Antibody Fv substitutions against UniProt F1RD40

The target is the protein with UniProt accession F1RD40: FNISVQSGYEAISQELCVVTCLKDLTSVVDIKTSSRPAMIGSLTDGSTETFWESGDEDKNKTKSITISCVKGINASYVSVHVDNSRDIGNKVTSMIFLCGKAVEDLCRIKQIDLDSRHMGWVTSELPGGDHHVIKIELKGPENTLRVRQVKVLGWKEGESIKIAGQISASVAQQKNCEA

The starting Fv, numbered sequentially along each chain, is: VH: QVQLVQSGAEVKKPGASVKVSCKASGYTFTDYDINWVRQATGQGLEWMGWMNPNSGDTYYAQKFQGRVTMTRNTSISTAYMELSSLRSEDTAVYYCAREGWDYNWFDYWGQGTTVTVSS VL: QSVLTQPPSVSAAPGQKVTISCSGSSSNIGDNYVSWYQQLPGTAPKLLIYDNNKRPSGIPDRFSGSKSGTSATLGITGLQTGDEADYYCGTWDSSLSAGYVFGGGTKLTVL

A model of the two together, with the target as the first chain:
């Protein structure tokens, strides 16, 4: 699915976790930004009031967020929260999602364009298979840009999850999800 | 196998210019920035600037602004650094270095080119 | 005077541990990623650590990096005579004359 509306990530991610056995893996993946690593905590703190802002370390290069998963961590969705209505001088108007086995083996999954007033989550479904690196290339009209949150949804190999409310057998199970 | 091979040693007089070449192999030349770093005898490393081989864009350290030019020829995967108005203080080993995919780290270095500036 | 300050020399016996410090400011080490380079005598520098604490392929885990505030540290355990070299920290400096800066270098002697 393709989600670029406000609050869409929150509603969809809750429903997806119940139906597909997906978990929030954000705390167990490695996140690297193209600049200002001191601000990475603002991407994972659960608040859309804080932000990572790109720095001049990446001025001539692609601004990006790179997510690395150790063996046994399987990312299925990645979501990015931006607020162009507040971040007037730091807008993000395009995101390119890539994934692969390593940073040198990335394939483009999709590009999502955002209007200049977009506020909310932008979500990409990741292809199945053995990818361990997700890269989000960010573009905007200004020299700097801001991102306010990143979330990764997926599953851990060998981990059982509880399905809240005991969803019926006909709805509950996907491959590698155990009750 | 990633490799950066630089041109040979140069001896120059003050006021002249030198152009050092750096031929890349073992990777896609246009995908990685090339940085230039120098080191005077018995001294530390001094960054001179970077060049993007795809666009040709450059950024020079303030100390060298106006004296350094960094270029490339993508058809032969070769980067160049030219330093003009040479002084004795420019006597150093000059290195090219490939910037890593994730920026701001230099993962492969050329062997160095000794430039001697003397009267 | 180097923007990034390193001790000029350190020494330790084979098998021991040594740390090499790199002190900077908020505009460099504080805001940006730190790398470490080894330069063996008569050779080009070699990357040891990038992104503050990551090792490229082929660098043994006895080399480690860390960063706290505006200071970075290279740690070397199980010292070998082949570790005798100059060591440089490096990072981007976002001050008025923005650019990449190296520390002044630290000579490691293994006695």
């Amino acid at each position: 699915f393709n989600i670029s509306v406000q609050s869409g990530y929150e509603a969809i991610s809750q429903e997806l976790c119940v139906v597909t056995c997906l978990k929030d893996l954000t705390s167990v993946v490695d996140i690297k930004t193209s600049s200002r690593p001191a601000m990475i905590g603002s991407l994972t703190d659960g608040s859309t009031e804080t932000f990572w802002e790109s720095g001049d370390e990446d001025k001539n290069k692609t601004k990006s967020i790179t997510i690395s998963c150790v063996k046994g961590i399987n990312a299925s969705y990645v979501s990015v929260h931006v607020d162009n209505s507040r971040d007037i001088g730091n807008k993000v108007t395009s995101m390119i999602f890539l994934c692969g086995k390593a940073v040198e083996d990335l394939c483009r999954i999709k590009q999502i364009d955002l209007d200049s007033r977009h506020m909310g989550w932008v979500t990409s479904e990741l292809p199945g298979g053995d990818h361990h690196v997700i890269k989000i290339e960010l573009k905007g009209p200004e020299n700097t840009l801001r991102v306010r949150q990143v979330k990764v949804l997926g599953w851990k190999e060998g981990e059982s999850i509880k399905i809240a409310g005991q969803i019926s057998a006909s709805v509950a199970q996907q491959k590698n999800c155990e009750a | 196998q990633v490799q950066l091979v630089q041109s040979g040693a140069e001896v120059k007089k003050p006021g002249a210019s030198v152009k050092v070449s750096c031929k890349a192999s073992g990777y896609t030349f246009t995908d990685y920035d090339i940085n230039w770093v120098r080191q005077a005898t018995g001294q530390g490393l001094e960054w001179m600037g970077w060049m993007n081989p795809n666009s040709g864009d450059t950024y020079y350290a303030q100390k060298f602004q106006g004296r350094v030019t960094m270029t490339r020829n993508t058809s032969i995967s070769t980067a160049y650094m030219e330093l003009s108005s040479l002084r004795s203080e420019d006597t150093a080993v000059y290195y090219c270095a490939r910037e890593g995919w994730d920026y701001n780290w230099f993962d492969y270095w050329g062997q160095g080119t000794t430039v001697t500036v003397s009267s | 005077q180097s923007v990034l300050t390193q001790p000029p020399s350190v020494s330790a016996a084979p098998g021991q541990k040594v740390t090499i410090s790199c002190s900077g400011s908020s505009s460099n080490i504080g805001d940006n990623y730190v790398s470490w380079y080894q330069q063996l005598p008569g050779t080009a520098p070699k990357l040891l650590i990038y992104d503050n604490n990551k090792r490229p392929s082929g660098i043994p885990d006895r080399f480690s990096g860390s960063k706290s505030g505006t200071s970075a540290t290279l740690g070397i355990t199980g010292l070998q005579t082949g570790d005798e070299a100059d060591y440089y920290c490096g990072t981007w400096d976002s001050s008025l004359s923005a650019g990449y800066v190296f520390g002044g270098g630290t000579k490691l002697t293994v006695l």

All structures and outcomes here are model predictions, and none has been tested experimentally.

The first mutant, heavy N54→Y/S55→E/W105→Y, probably ranks worse than the start. Neither CDR-H2 position, 54 or 55, holds a contact before or after, and position 105 in CDR-H3 only grazes target K32 with either ring. Nearby, heavy D102 trades its salt bridge with target K32 for one with target K135, so any cost looks indirect. The start remains the parent sequence.

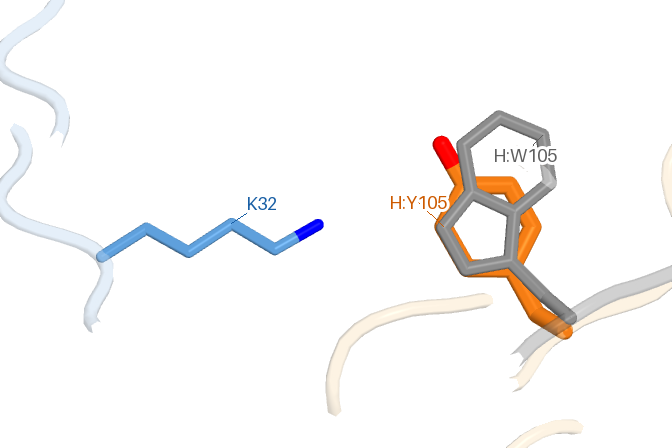
Heavy W105→Y beside target K32, with the old side chain gray, the new one orange and the target blue. Throughout, dashed lines are the polar contacts of just the one model drawn; the text goes by what most predictions agree on, which may be fewer bonds.

Heavy N54→Y/W105→Y with light G99→H, in CDR-L3, is predicted to bind far worse. The original residues contribute little direct contact, and the mutant cannot be placed reliably on the target, so there are no new contacts to explain the drop.

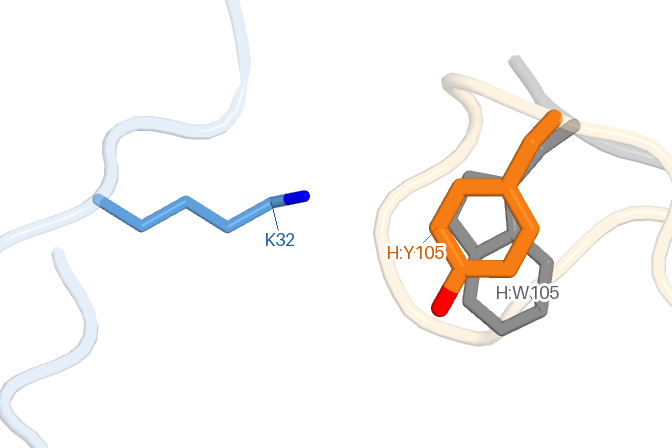
Heavy W105→Y near target K32.

Light N32→K, alone in CDR-L1, is predicted to strengthen binding. The asparagine rests against target E57. The lysine keeps that contact and adds salt bridges to target D56 and E57, while neighbouring light D31 pairs with target R36. The lysine also sits close to the positive charge of that arginine, but matching the acidic pair apparently outweighs the repulsion. This becomes the parent sequence.

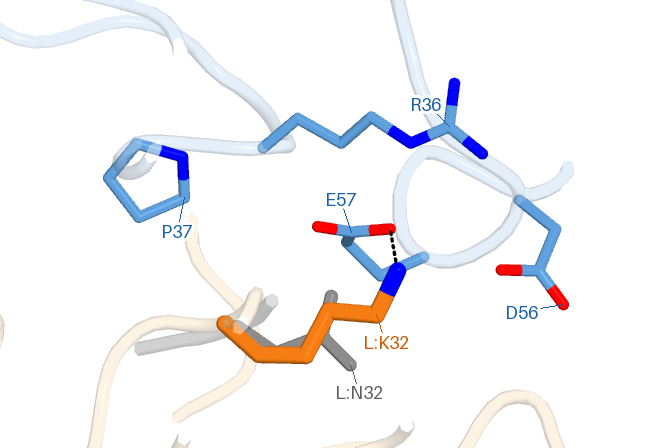
Light N32→K among target R36, P37, D56 and E57.

Heavy D33→W/W50→E/G100→W with light D51→Q comes out far behind in the prediction. In CDR-H1, tryptophan replaces the salt bridges from heavy D33 to target K59 and K61 with packing against K61. Heavy E50 in CDR-H2 picks up both lysines, and heavy W100 in CDR-H3 reaches target E104. In CDR-L2, light Q51 offers target K32 a hydrogen bond instead of a salt bridge, while light K54 loses target D30 and ends up near the like-charged target K32. Poorer charge pairing is a plausible cause, though no substitution is isolated.

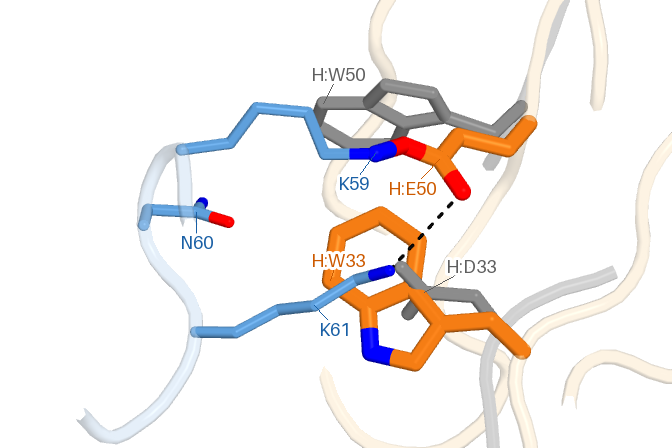
Heavy D33→W/W50→E with target K59, N60 and K61.

Heavy N54→Y/W105→A/Y108→I with light K32→N ranks better than the parent sequence and replaces it. None of the three heavy positions touches the target consistently before or after, and the light reversion gives up the salt bridges to target D56 and E57. Elsewhere, heavy W101 gains packing against target E104, and heavy N104 a hydrogen bond to target K61. Smaller side chains at heavy 105 and 108 may let CDR-H3 settle differently, but the gain belongs to the whole set.

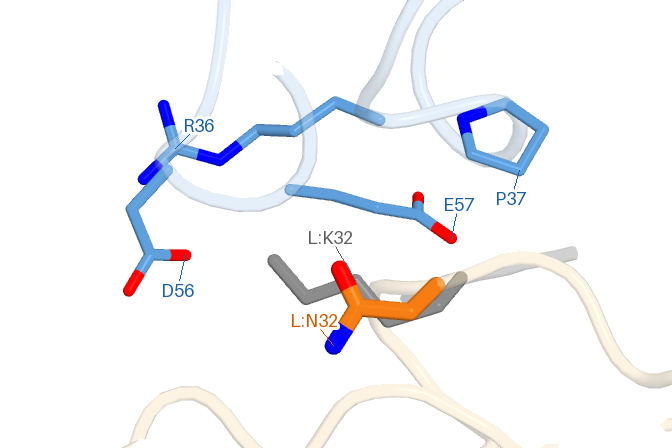
Light K32→N with target R36, P37, D56 and E57.

Heavy Y59→W/A105→Y/I108→Y is expected to be a weaker binder. Neither the old nor the new side chains, in CDR-H2 and CDR-H3, make lasting contact. Heavy N104 loses its hydrogen bond to target K61 as heavy D33 gains a salt bridge there, so the contacts give no clear explanation.

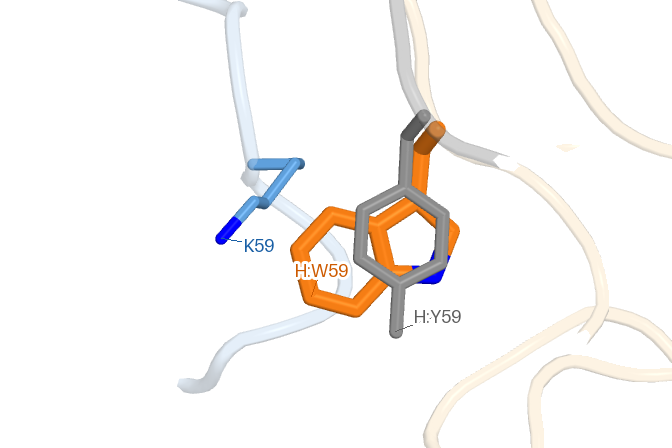
Heavy Y59→W near target K59.

With heavy Y103→F/A105→Y/I108→Y, all in CDR-H3, the design ranks far worse. Heavy Y103 only brushes target K32 and K61, whereas phenylalanine, lacking the hydroxyl, lies against target S34 and K61. Heavy D102 switches its salt bridge from target K135 to K32, and heavy N104 again loses target K61. The extra packing evidently does not compensate for the rest, which includes restoring the same two tyrosines as in the previous mutant.

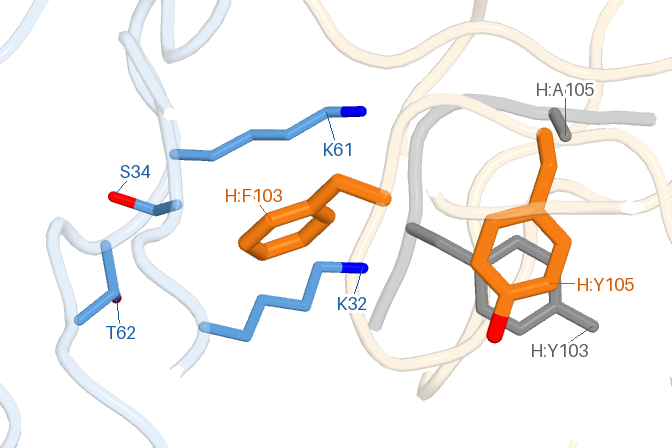
Heavy Y103→F/A105→Y with target K32, S34, K61 and T62.

Heavy W101→Y/A105→Y with light N32→K ranks about level, and the parent sequence stays. The lysine recovers its salt bridges to target D56 and E57. In CDR-H3, however, the tryptophan's packing against target V103 and E104 gives way to a tyrosine hydrogen bond with target K135, which heavy D102 no longer pairs with. A light-chain gain may be cancelling a heavy-chain loss.

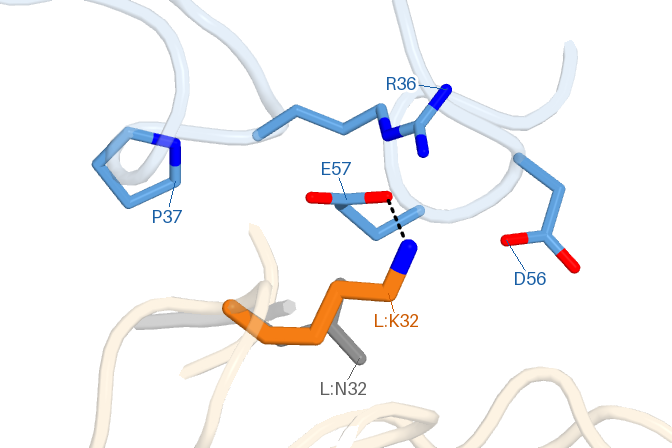
Light N32→K beside target R36, P37, D56 and E57.

Heavy I108→Y with light N32→K/Y100→I comes out ahead in the prediction. Light K32 again bridges to target D56 and E57, this time with heavy W101 and A105 in place. Heavy 108 and light 100, in CDR-L3, hold no contact in either form, although heavy Y59 now meets target K59 and heavy D33 pairs with target K61. The lysine is a likely contributor, since it also helps on its own. All three substitutions pass into the parent sequence.

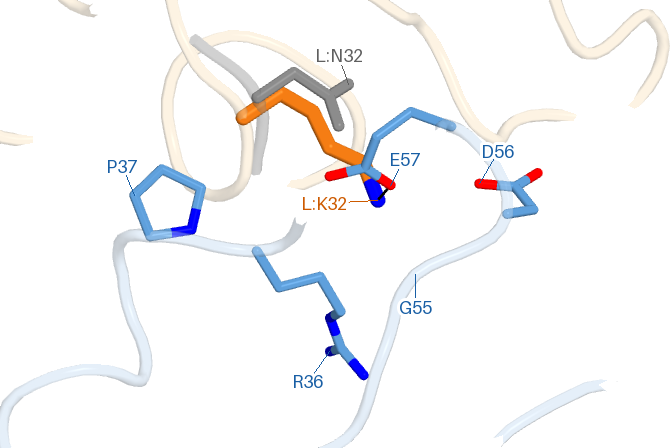
Light N32→K with target R36, P37, G55, D56 and E57.

Heavy N52→S/N104→P with light I100→V leaves predicted binding about the same and is not kept. Proline in CDR-H3 cannot make the asparagine's hydrogen bond to target K61 and only skims target K32, while the CDR-H2 and CDR-L3 substitutions make no stable contact. That hydrogen bond therefore seems dispensable, or is offset by new packing such as heavy D57 against target N60.

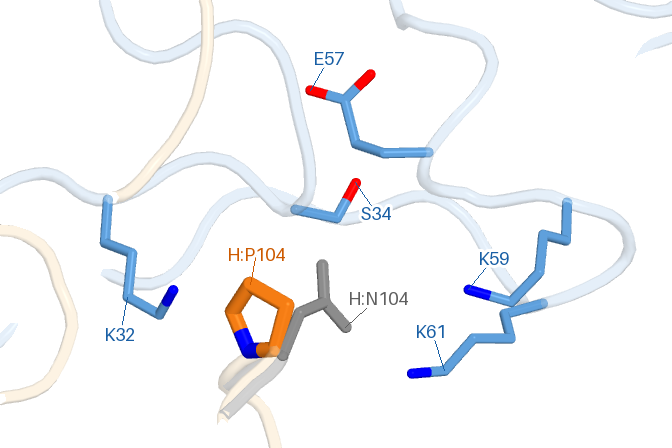
Heavy N104→P among target K32, S34, E57, K59 and K61.

Heavy A105→Y with light S35→H/I100→Y is predicted to weaken binding. The light positions, in CDR-L1 and CDR-L3, stay off the target, and heavy Y105 makes only a glancing contact with target K32. Heavy W101 loses target E104 and heavy Y59 loses target K59, although that lysine gains salt bridges. The added bulk may be shifting neighbouring residues.

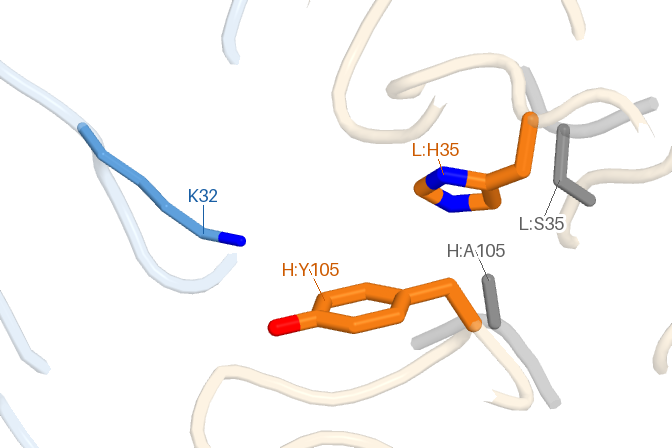
Heavy A105→Y and light S35→H near target K32.

The CDR-H3 mutant heavy W101→F/A105→Y ranks worse. Tryptophan covers target V103 and E104 and hydrogen bonds to the V103 backbone. Phenylalanine, smaller and without a ring NH, keeps only the V103 packing. Heavy D102 also moves from target K135 to K32. This suggests the indole suits the site, but heavy A105→Y could account for some or all of the loss.

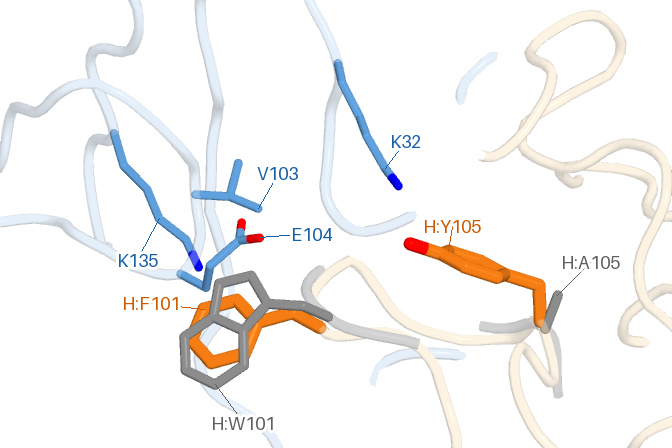
Heavy W101→F/A105→Y with target K32, V103, E104 and K135.

Heavy A105→F with light K32→N/I100→Y is expected to be a much weaker binder. Light N32 still touches target E57 but cannot form the salt bridges to the acidic pair, and light D31 stops packing against target R36. In return, heavy F105 scarcely reaches target K32 and light Y100 adds no contact. Lost charge pairing and added bulk may both play a part.

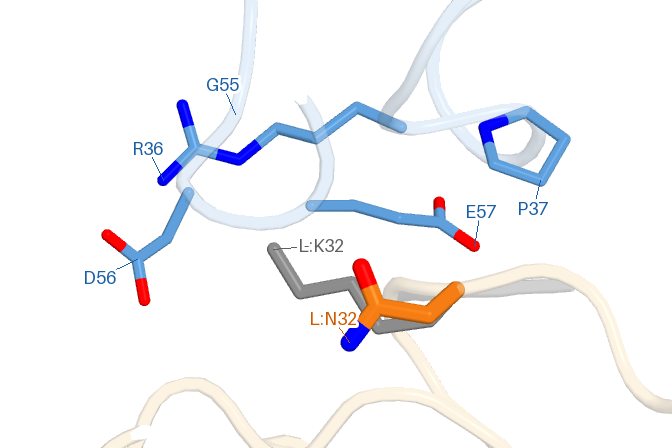
Light K32→N among target R36, P37, G55, D56 and E57.

Light D31→V/W92→T is predicted to bind far worse. In CDR-L1, valine touches target A38 in place of the aspartate's salt bridge and packing with target R36. In CDR-L3, tryptophan spans target D56, E57 and K59 and hydrogen bonds to D56, while the small threonine reaches only E57. Either loss could be responsible.

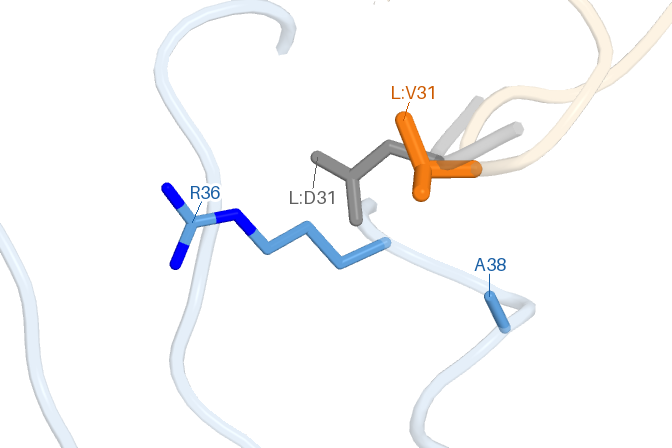
Light D31→V with target R36 and A38.

The best design overall comes from the ninth mutant. It differs from the start by heavy N54→Y/W105→A and light N32→K/Y100→I, ranks far better, and has a confidently predicted interface. Its sequence is: VH: QVQLVQSGAEVKKPGASVKVSCKASGYTFTDYDINWVRQATGQGLEWMGWMNPYSGDTYYAQKFQGRVTMTRNTSISTAYMELSSLRSEDTAVYYCAREGWDYNAFDYWGQGTTVTVSS VL: QSVLTQPPSVSAAPGQKVTISCSGSSSNIGDKYVSWYQQLPGTAPKLLIYDNNKRPSGIPDRFSGSKSGTSATLGITGLQTGDEADYYCGTWDSSLSAGIVFGGGTKLTVL

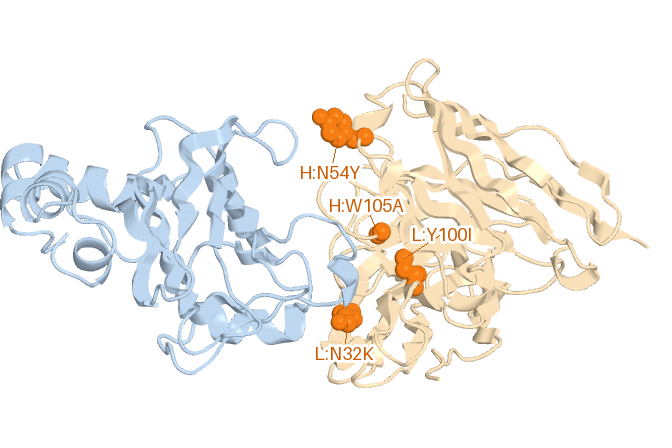
The final complex, with the target pale blue, the binder pale orange and the side chains that differ from the start as orange spheres.

For this target, the predictions favor matching a patchwork of charges. The clearest case is lysine at light 32, facing target D56 and E57, the only substitution tried alone. Acidic side chains meet the target's basic ones: light D31 pairs with target R36, light D51 with target K32, heavy D33 and E99 with target K61, and heavy D102 with target K135. Light K54 supplies the positive partner for target D30.

Around those pairs, the predictions favor large aromatics, especially ones that both pack and hydrogen bond. Light W92 lies across target D56, E57 and K59, heavy W101 covers target V103 and E104, and light Y33 rests on target K32 and P37 while bonding to the T33 backbone. Heavy W50 and Y59 add packing around target K59.

Away from direct contact, alanine looks preferable at heavy 105, since no mutant that restores an aromatic there comes out ahead, though each carries other substitutions too. The changes to avoid, on these predictions, are refilling that position with a ring, shrinking the contacting tryptophans, and replacing paired acidic residues with neutral ones.